User: A lone cysteine, set in a helix, marks the site on this target, a DUF721 domain-containing protein from the Patescibacteria group.

Target: MQSISFFLDRFKKFSRPDIQIRESVSKAIKSEIGADVPEKDISVKEGVVYIKTHNSILKNELFLKKKNILDTIQNVCGIKNIRDIK

Starting nanobody: QVQLQESGGGLVQAGGSLRLSCAASGTTFNISAMGWYRQAPGKEREFVATILIDDFKNYADSVKGRFTISRDNAKNTVYLQMNSLKPEDTAVYYCAVFKRGPPLTLYWGQGTQVTVSS

Structure prediction before any mutation:
């Protein structure tokens, strides 16, 4: 009935501190696609997550599963201010 | 469909402890996370804690160090151990279950009341 995006709007004001964002992103990626992306390869700037990798298989999986990964970061990990993954 | 059965709420003195339980049944094979939200009278429902299938845990800042989330994978059950309870912890506590999608789907329990007296 109601989508996850509706619940995101109701919980936006309870964003988590930035110091845990990269660990949460790494765990969200592991949860959704089974890939191990270490925190050192993850950066966050202005609400956008950047994944540093030369692995073309990983890049393709991130692209295909982007929405699920974002939903997990926002709703499961409680990090409301992330809007994209590149 | 996922069915959620919550238990463990009640009335407790400030400084006391409670343990909440929530068992998930039905179609549980795609559960990615389980957790707890709470809603105090006159306030919006807020995030408390979640645990991913690999035991990665997330807590709201207001409960860190006092609350511990855990799960029993074999029983599809999530627990919230609440220590050092404060009157501001008074709320209805809702179990939440996240199933992988598309779309990611959130299922709620009926809630269990926790009341912390001063």
């Amino acid at each position: 009935m109601q989508s996850i995006s509706f619940f995101l709007d109701r919980f936006k004001k309870f964003s988590r501190p930035d110091i845990q964002i990269r660990e949460s992103v790494s765990k969200a990626i592991k949860s959704e696609i089974g890939a191990d992306v270490p925190e050192k390869d993850i950066s966050v700037k202005e609400g956008v997550v950047y994944i540093k990798t030369h692995n073309s298989i990983l890049k393709n999986e991130l692209f295909l599963k982007k929405k699920n990964i974002l939903d997990t970061i926002q709703n499961v990990c409680g990090i409301k201010n992330i809007r994209d993954i590149k | 469909q996922v069915q959620l059965q919550e238990s463990g709420g009640g009335l407790v003195q400030a400084g006391g402890s409670l343990r909440l339980s929530c068992a998930a049944s039905g179609t549980t094979f795609n559960i990615s996370a389980m957790g707890w939200y709470r809603q105090a009278p006159g306030k919006e429902r807020e995030f408390v804690a979640t645990i991913l299938i690999d035991d990665f845990k997330n807590y709201a800042d207001s409960v860190k160090g006092r609350f511990t989330i855990s799960r029993d994978n074999a029983k599809n059950t999530v627990y919230l151990q609440m220590n050092s309870l404060k009157p501001e912890d008074t709320a209805v506590y809702y179990c939440a279950v996240f199933k992988r999608g598309p779309p990611l789907t959130l299922y709620w329990g009926q809630g269990t009341q926790v009341t912390v007296s001063s």

Model: Each structure and outcome here comes from computation, with nothing measured in an experiment. Numbering runs sequentially along each chain, without an antibody scheme. Every swap is made in the binder's best design so far, the parent.

User: Would L to P at position 104 help or hurt the interaction?

Model: Hurt, by prediction, so the parent stays. Neither design docks convincingly, so contacts cannot explain this CDR3 result.

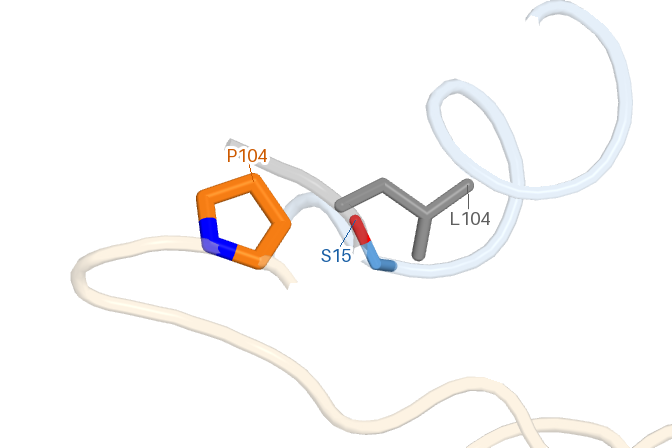
L to P at position 104, with the old side chain gray, the new one orange and target S15 blue. Throughout, dashed lines are the polar contacts of just the one model drawn; the description keeps to bonds found in a majority of the models.

User: If the binder carried L to W at position 104, would binding get stronger?

Model: No, predicted binding stays about the same. The larger ring still leaves the binder without a reliable placement, and leucine remains.

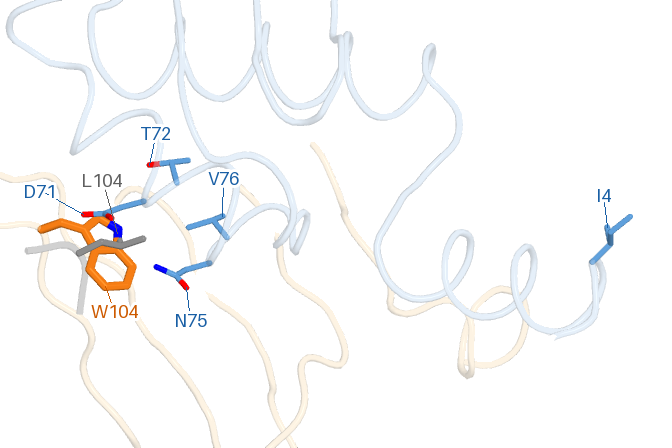
L to W at position 104, with target T72, N75 and V76.

User: Does R to S at position 100 push affinity up or down?

Model: Neither direction, the prediction suggests. The docking is uncertain with or without this CDR3 charge, and the parent is unchanged.

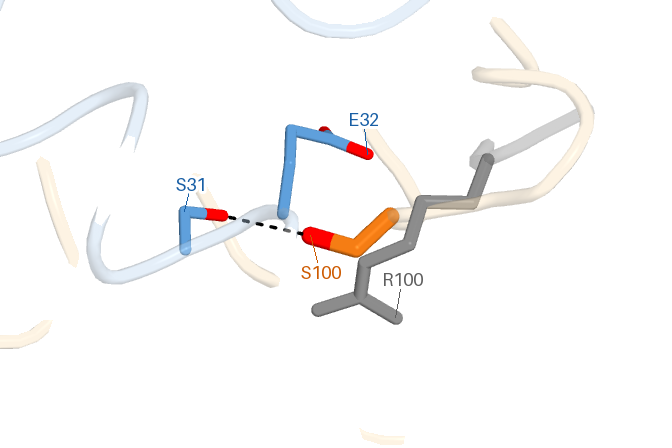
R to S at position 100, with target S31 and E32.

User: Determine whether binding rises after L to Q at position 52.

Model: Yes, predicted binding rises, and this variant becomes the parent. A credible complex appears, with Q52 in CDR2 resting against target V76. Glutamine may suit a partly exposed spot better than leucine, though there are no reliable earlier contacts to compare.

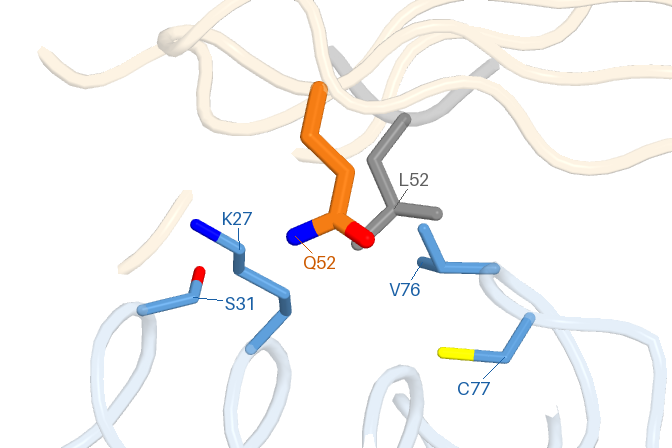
L to Q at position 52, with target K27, S31, V76 and C77.

User: Would R to Y at position 100, P to N at position 102 and L to A at position 106 together make binding worse or better?

Model: Better, as modelled, and all three CDR3 swaps carry forward. Binder R100 hydrogen-bonds to the backbone of target S31, whereas Y100 lies against target S31, T72 and V76. Binder N102 adds packing and a hydrogen bond with target N68, where proline has no lasting contact. Position 106 has none either way.

Elsewhere, binder K57 gains a backbone hydrogen bond to target Q20, and binder L104 replaces A33 and Q52 against target V76. The broader contact may explain the gain, but no single swap can be credited.

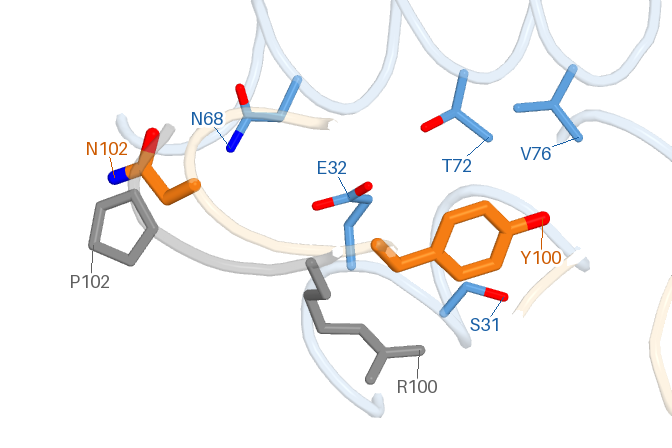
R to Y at position 100 and P to N at position 102, with target S31, N68, T72 and V76.

User: Give me a call on T to E at position 50, F to W at position 56 and Y to L at position 100 together: keep, cut, or indifferent?

Model: Cut; predicted binding worsens sharply, and the docking becomes unreliable. In the parent, T50 touches target V76 and hydrogen-bonds to its backbone, binder F56 covers target Q20, E23, S24 and K27, and binder Y100 meets target S31, T72 and V76. Any of the three swaps could be responsible.

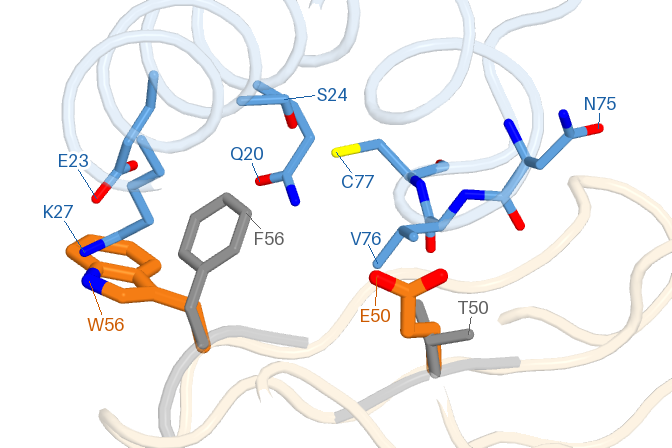
F to W at position 56 and T to E at position 50, with target Q20, E23, S24, K27 and V76.

User: Would K to R at position 57 help or hurt?

Model: It is predicted to hurt, so lysine stays. The CDR2 backbone hydrogen bond to target Q20 gives way to a glancing contact, although binder Q52 regains target V76. Since the charge is conserved, a shift in the loop may be the cause.

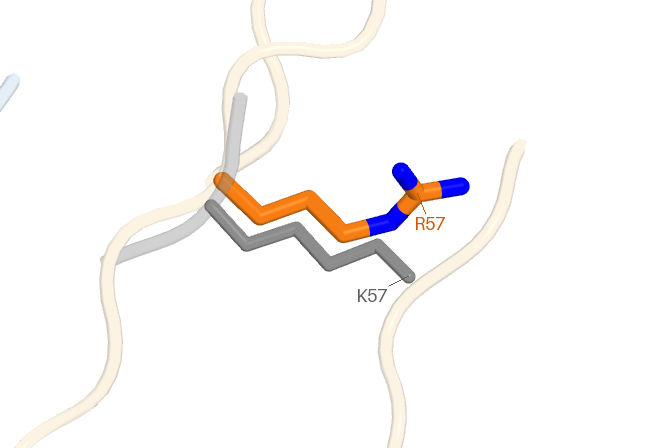
K to R at position 57 of the binder.

User: With F to Q at position 56, would binding get stronger?

Model: No, it is expected to weaken greatly, and the parent stands. The CDR2 phenylalanine lies across target Q20, E23, S24 and K27, while the variant finds no dependable fit. A flat ring probably covers the carbon-rich parts of that helix face better than a flexible amide.

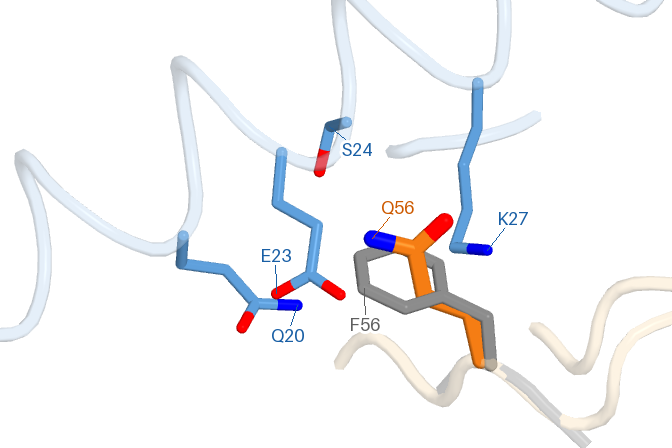
F to Q at position 56, with target Q20, E23, S24 and K27.

User: Does N to Q at position 58 move affinity up or down?

Model: Far down, in the prediction, so asparagine stays. Binder N58, in CDR2, hydrogen-bonds to target S24 and the backbone of target C77, and also nestles against that cysteine. Glutamine yields no convincing complex, perhaps because its extra carbon carries the amide past those partners.

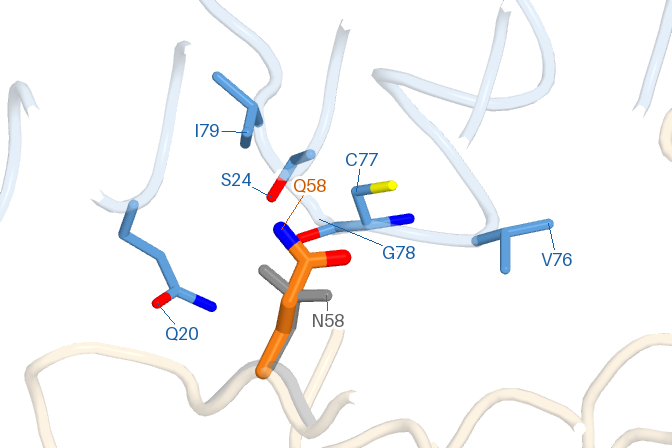
N to Q at position 58, with target Q20, S24 and C77.

User: Determine whether binding rises after Q to F at position 52.

Model: Yes, computed binding rises, making this the new parent. Glutamine only grazes target K27, S31, V76 and C77, whereas phenylalanine settles against K27 and C77. Its ring plausibly suits the lysine's hydrocarbon stem and the cysteine's sulfur.

Binder N58 gains a hydrogen bond to target Q20, and binder Y100 trades target T72 and V76 for K30. The backbone of binder G101 switches its hydrogen bond from target N68 to the backbone of target S31.

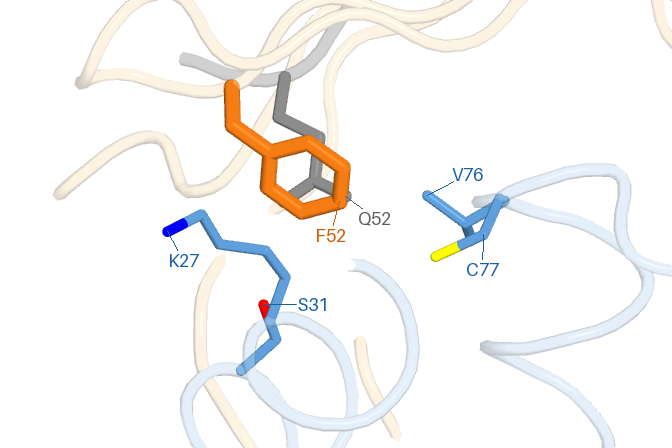
Q to F at position 52, with target K27, S31, V76 and C77.

User: Hypothetically, would A to E at position 33 make binding worse or better?

Model: Much worse, as modelled, so alanine remains. Binder A33, in CDR1, just brushes target V76, and with glutamate the docking is no longer trustworthy. A larger, charged group probably fits poorly beside that nonpolar valine.

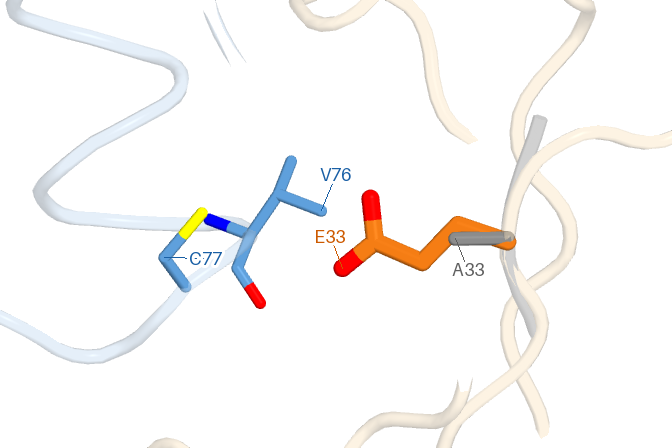
A to E at position 33, with target V76 and C77.

User: Your call on P to V at position 103: keep, cut, or indifferent?

Model: Indifferent; predicted binding is flat, and proline stays. It skims target E32 and N68, while valine contacts target S31, E32, T72 and V76 and makes a backbone hydrogen bond to E32. However, binder N102 loses its contact with target K65 and its hydrogen bond to N68, and binder L104 leaves target S31. The gains and losses within CDR3 seem to cancel.

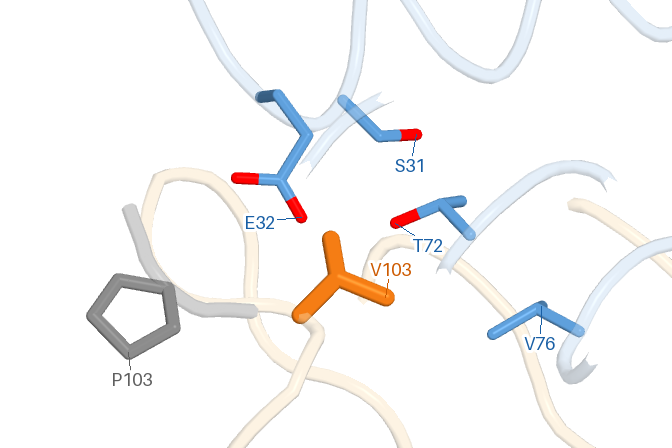
P to V at position 103, with target S31, E32, T72 and V76.

User: Would F to L at position 52 help or hurt?

Model: Hurt badly, by prediction, so phenylalanine stays. The parent's ring sits against target K27 and C77, while restoring leucine leaves no reliable complex. Glutamine also beats leucine in the starting design, so shape may matter more here than hydrophobicity alone.

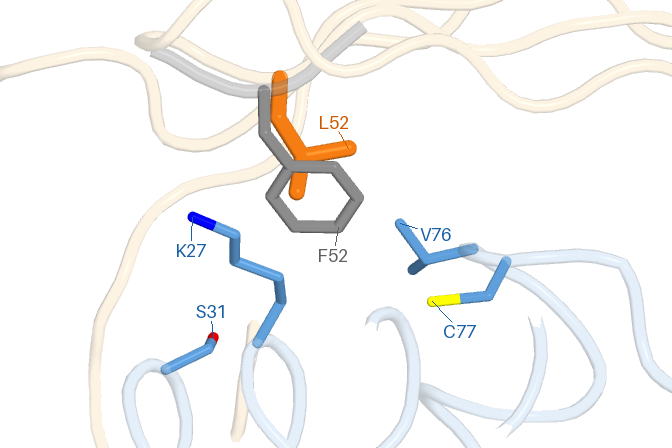
F to L at position 52, with target K27, S31, V76 and C77.

User: If the binder carried F to Y at position 98, would binding get stronger?

Model: No, modelled binding stays about level, and the parent is retained. Either CDR3 ring leans on target V76, so the added hydroxyl appears tolerated without contributing.

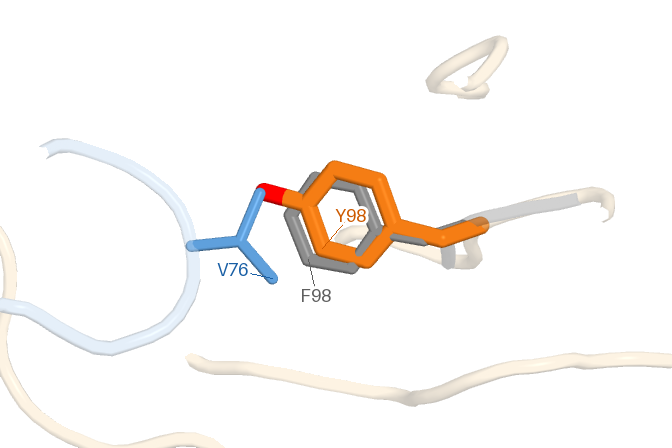
F to Y at position 98, with target V76.

User: Does N to G at position 58 push affinity up or down?

Model: Steeply down, as computed, and the swap is dropped. Glycine removes the side chain of a residue that hydrogen-bonds to target Q20 and S24 and touches target C77, and no credible docking remains. With glutamine also failing, the position seems to need asparagine's particular reach.

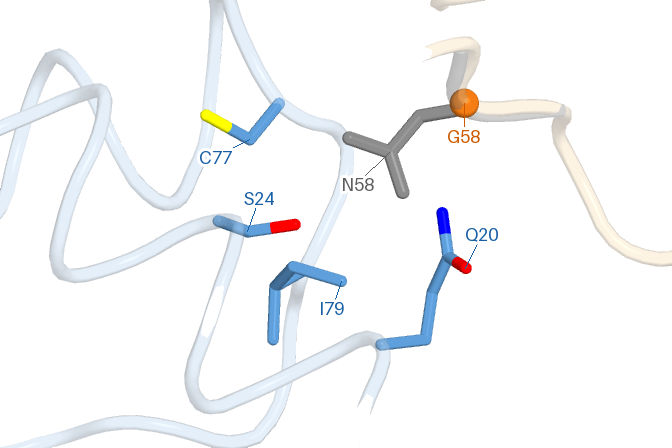
N to G at position 58, with target Q20, S24, C77 and I79.

User: Determine whether binding rises after N to A at position 58, F to L at position 98 and L to A at position 104.

Model: No, predicted binding falls heavily, with no dependable complex, so the parent stays. The swaps disturb binder N58's hydrogen bonds, binder F98's contact with target V76, and binder L104, which touches target S31 and hydrogen-bonds through its backbone to target E32. Losing asparagine might suffice, given the other variants there, but the effects cannot be separated.

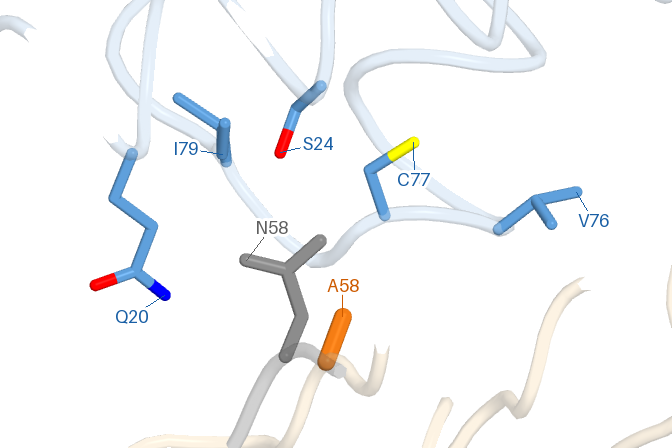
N to A at position 58, with target Q20, S24 and C77.

User: Which design comes out best, and what does this target want?

Model: The best combines L to F at position 52, R to Y at position 100, P to N at position 102 and L to A at position 106. It is predicted to bind far better than the start, with moderate confidence in its interface.

Final design: QVQLQESGGGLVQAGGSLRLSCAASGTTFNISAMGWYRQAPGKEREFVATIFIDDFKNYADSVKGRFTISRDNAKNTVYLQMNSLKPEDTAVYYCAVFKYGNPLTAYWGQGTQVTVSS

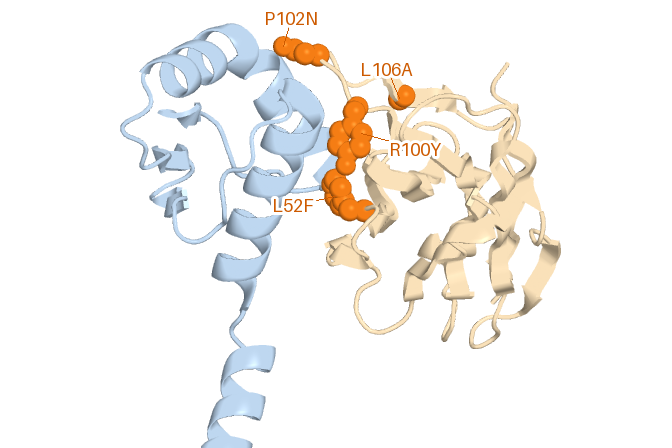
The whole final complex, with the target pale blue, the binder pale orange and side chains that differ from the start as orange spheres.

The predictions favor an interface anchored by CDR2: phenylalanine at 52 against target K27 and C77, phenylalanine at 56 along the target helix from Q20 to K27, and asparagine at 58 linking target Q20, S24 and C77. Binder F47, T50 and F98 surround target V76, with tyrosine also acceptable at 98. In CDR3, Y100 meets target K30 and S31 and N102 reaches target K65 and N68, though their benefit is seen only within a combined variant. Binder D54's salt bridge to target K27 is modelled but never varied.

They disfavor leucine at binder position 52, glutamine at 56, arginine at 57, lengthening or removing the side chain at 58, glutamate at 33 and, in the starting design, proline at 104. Extra contacts at one position seem to offer little when its neighbors lose theirs.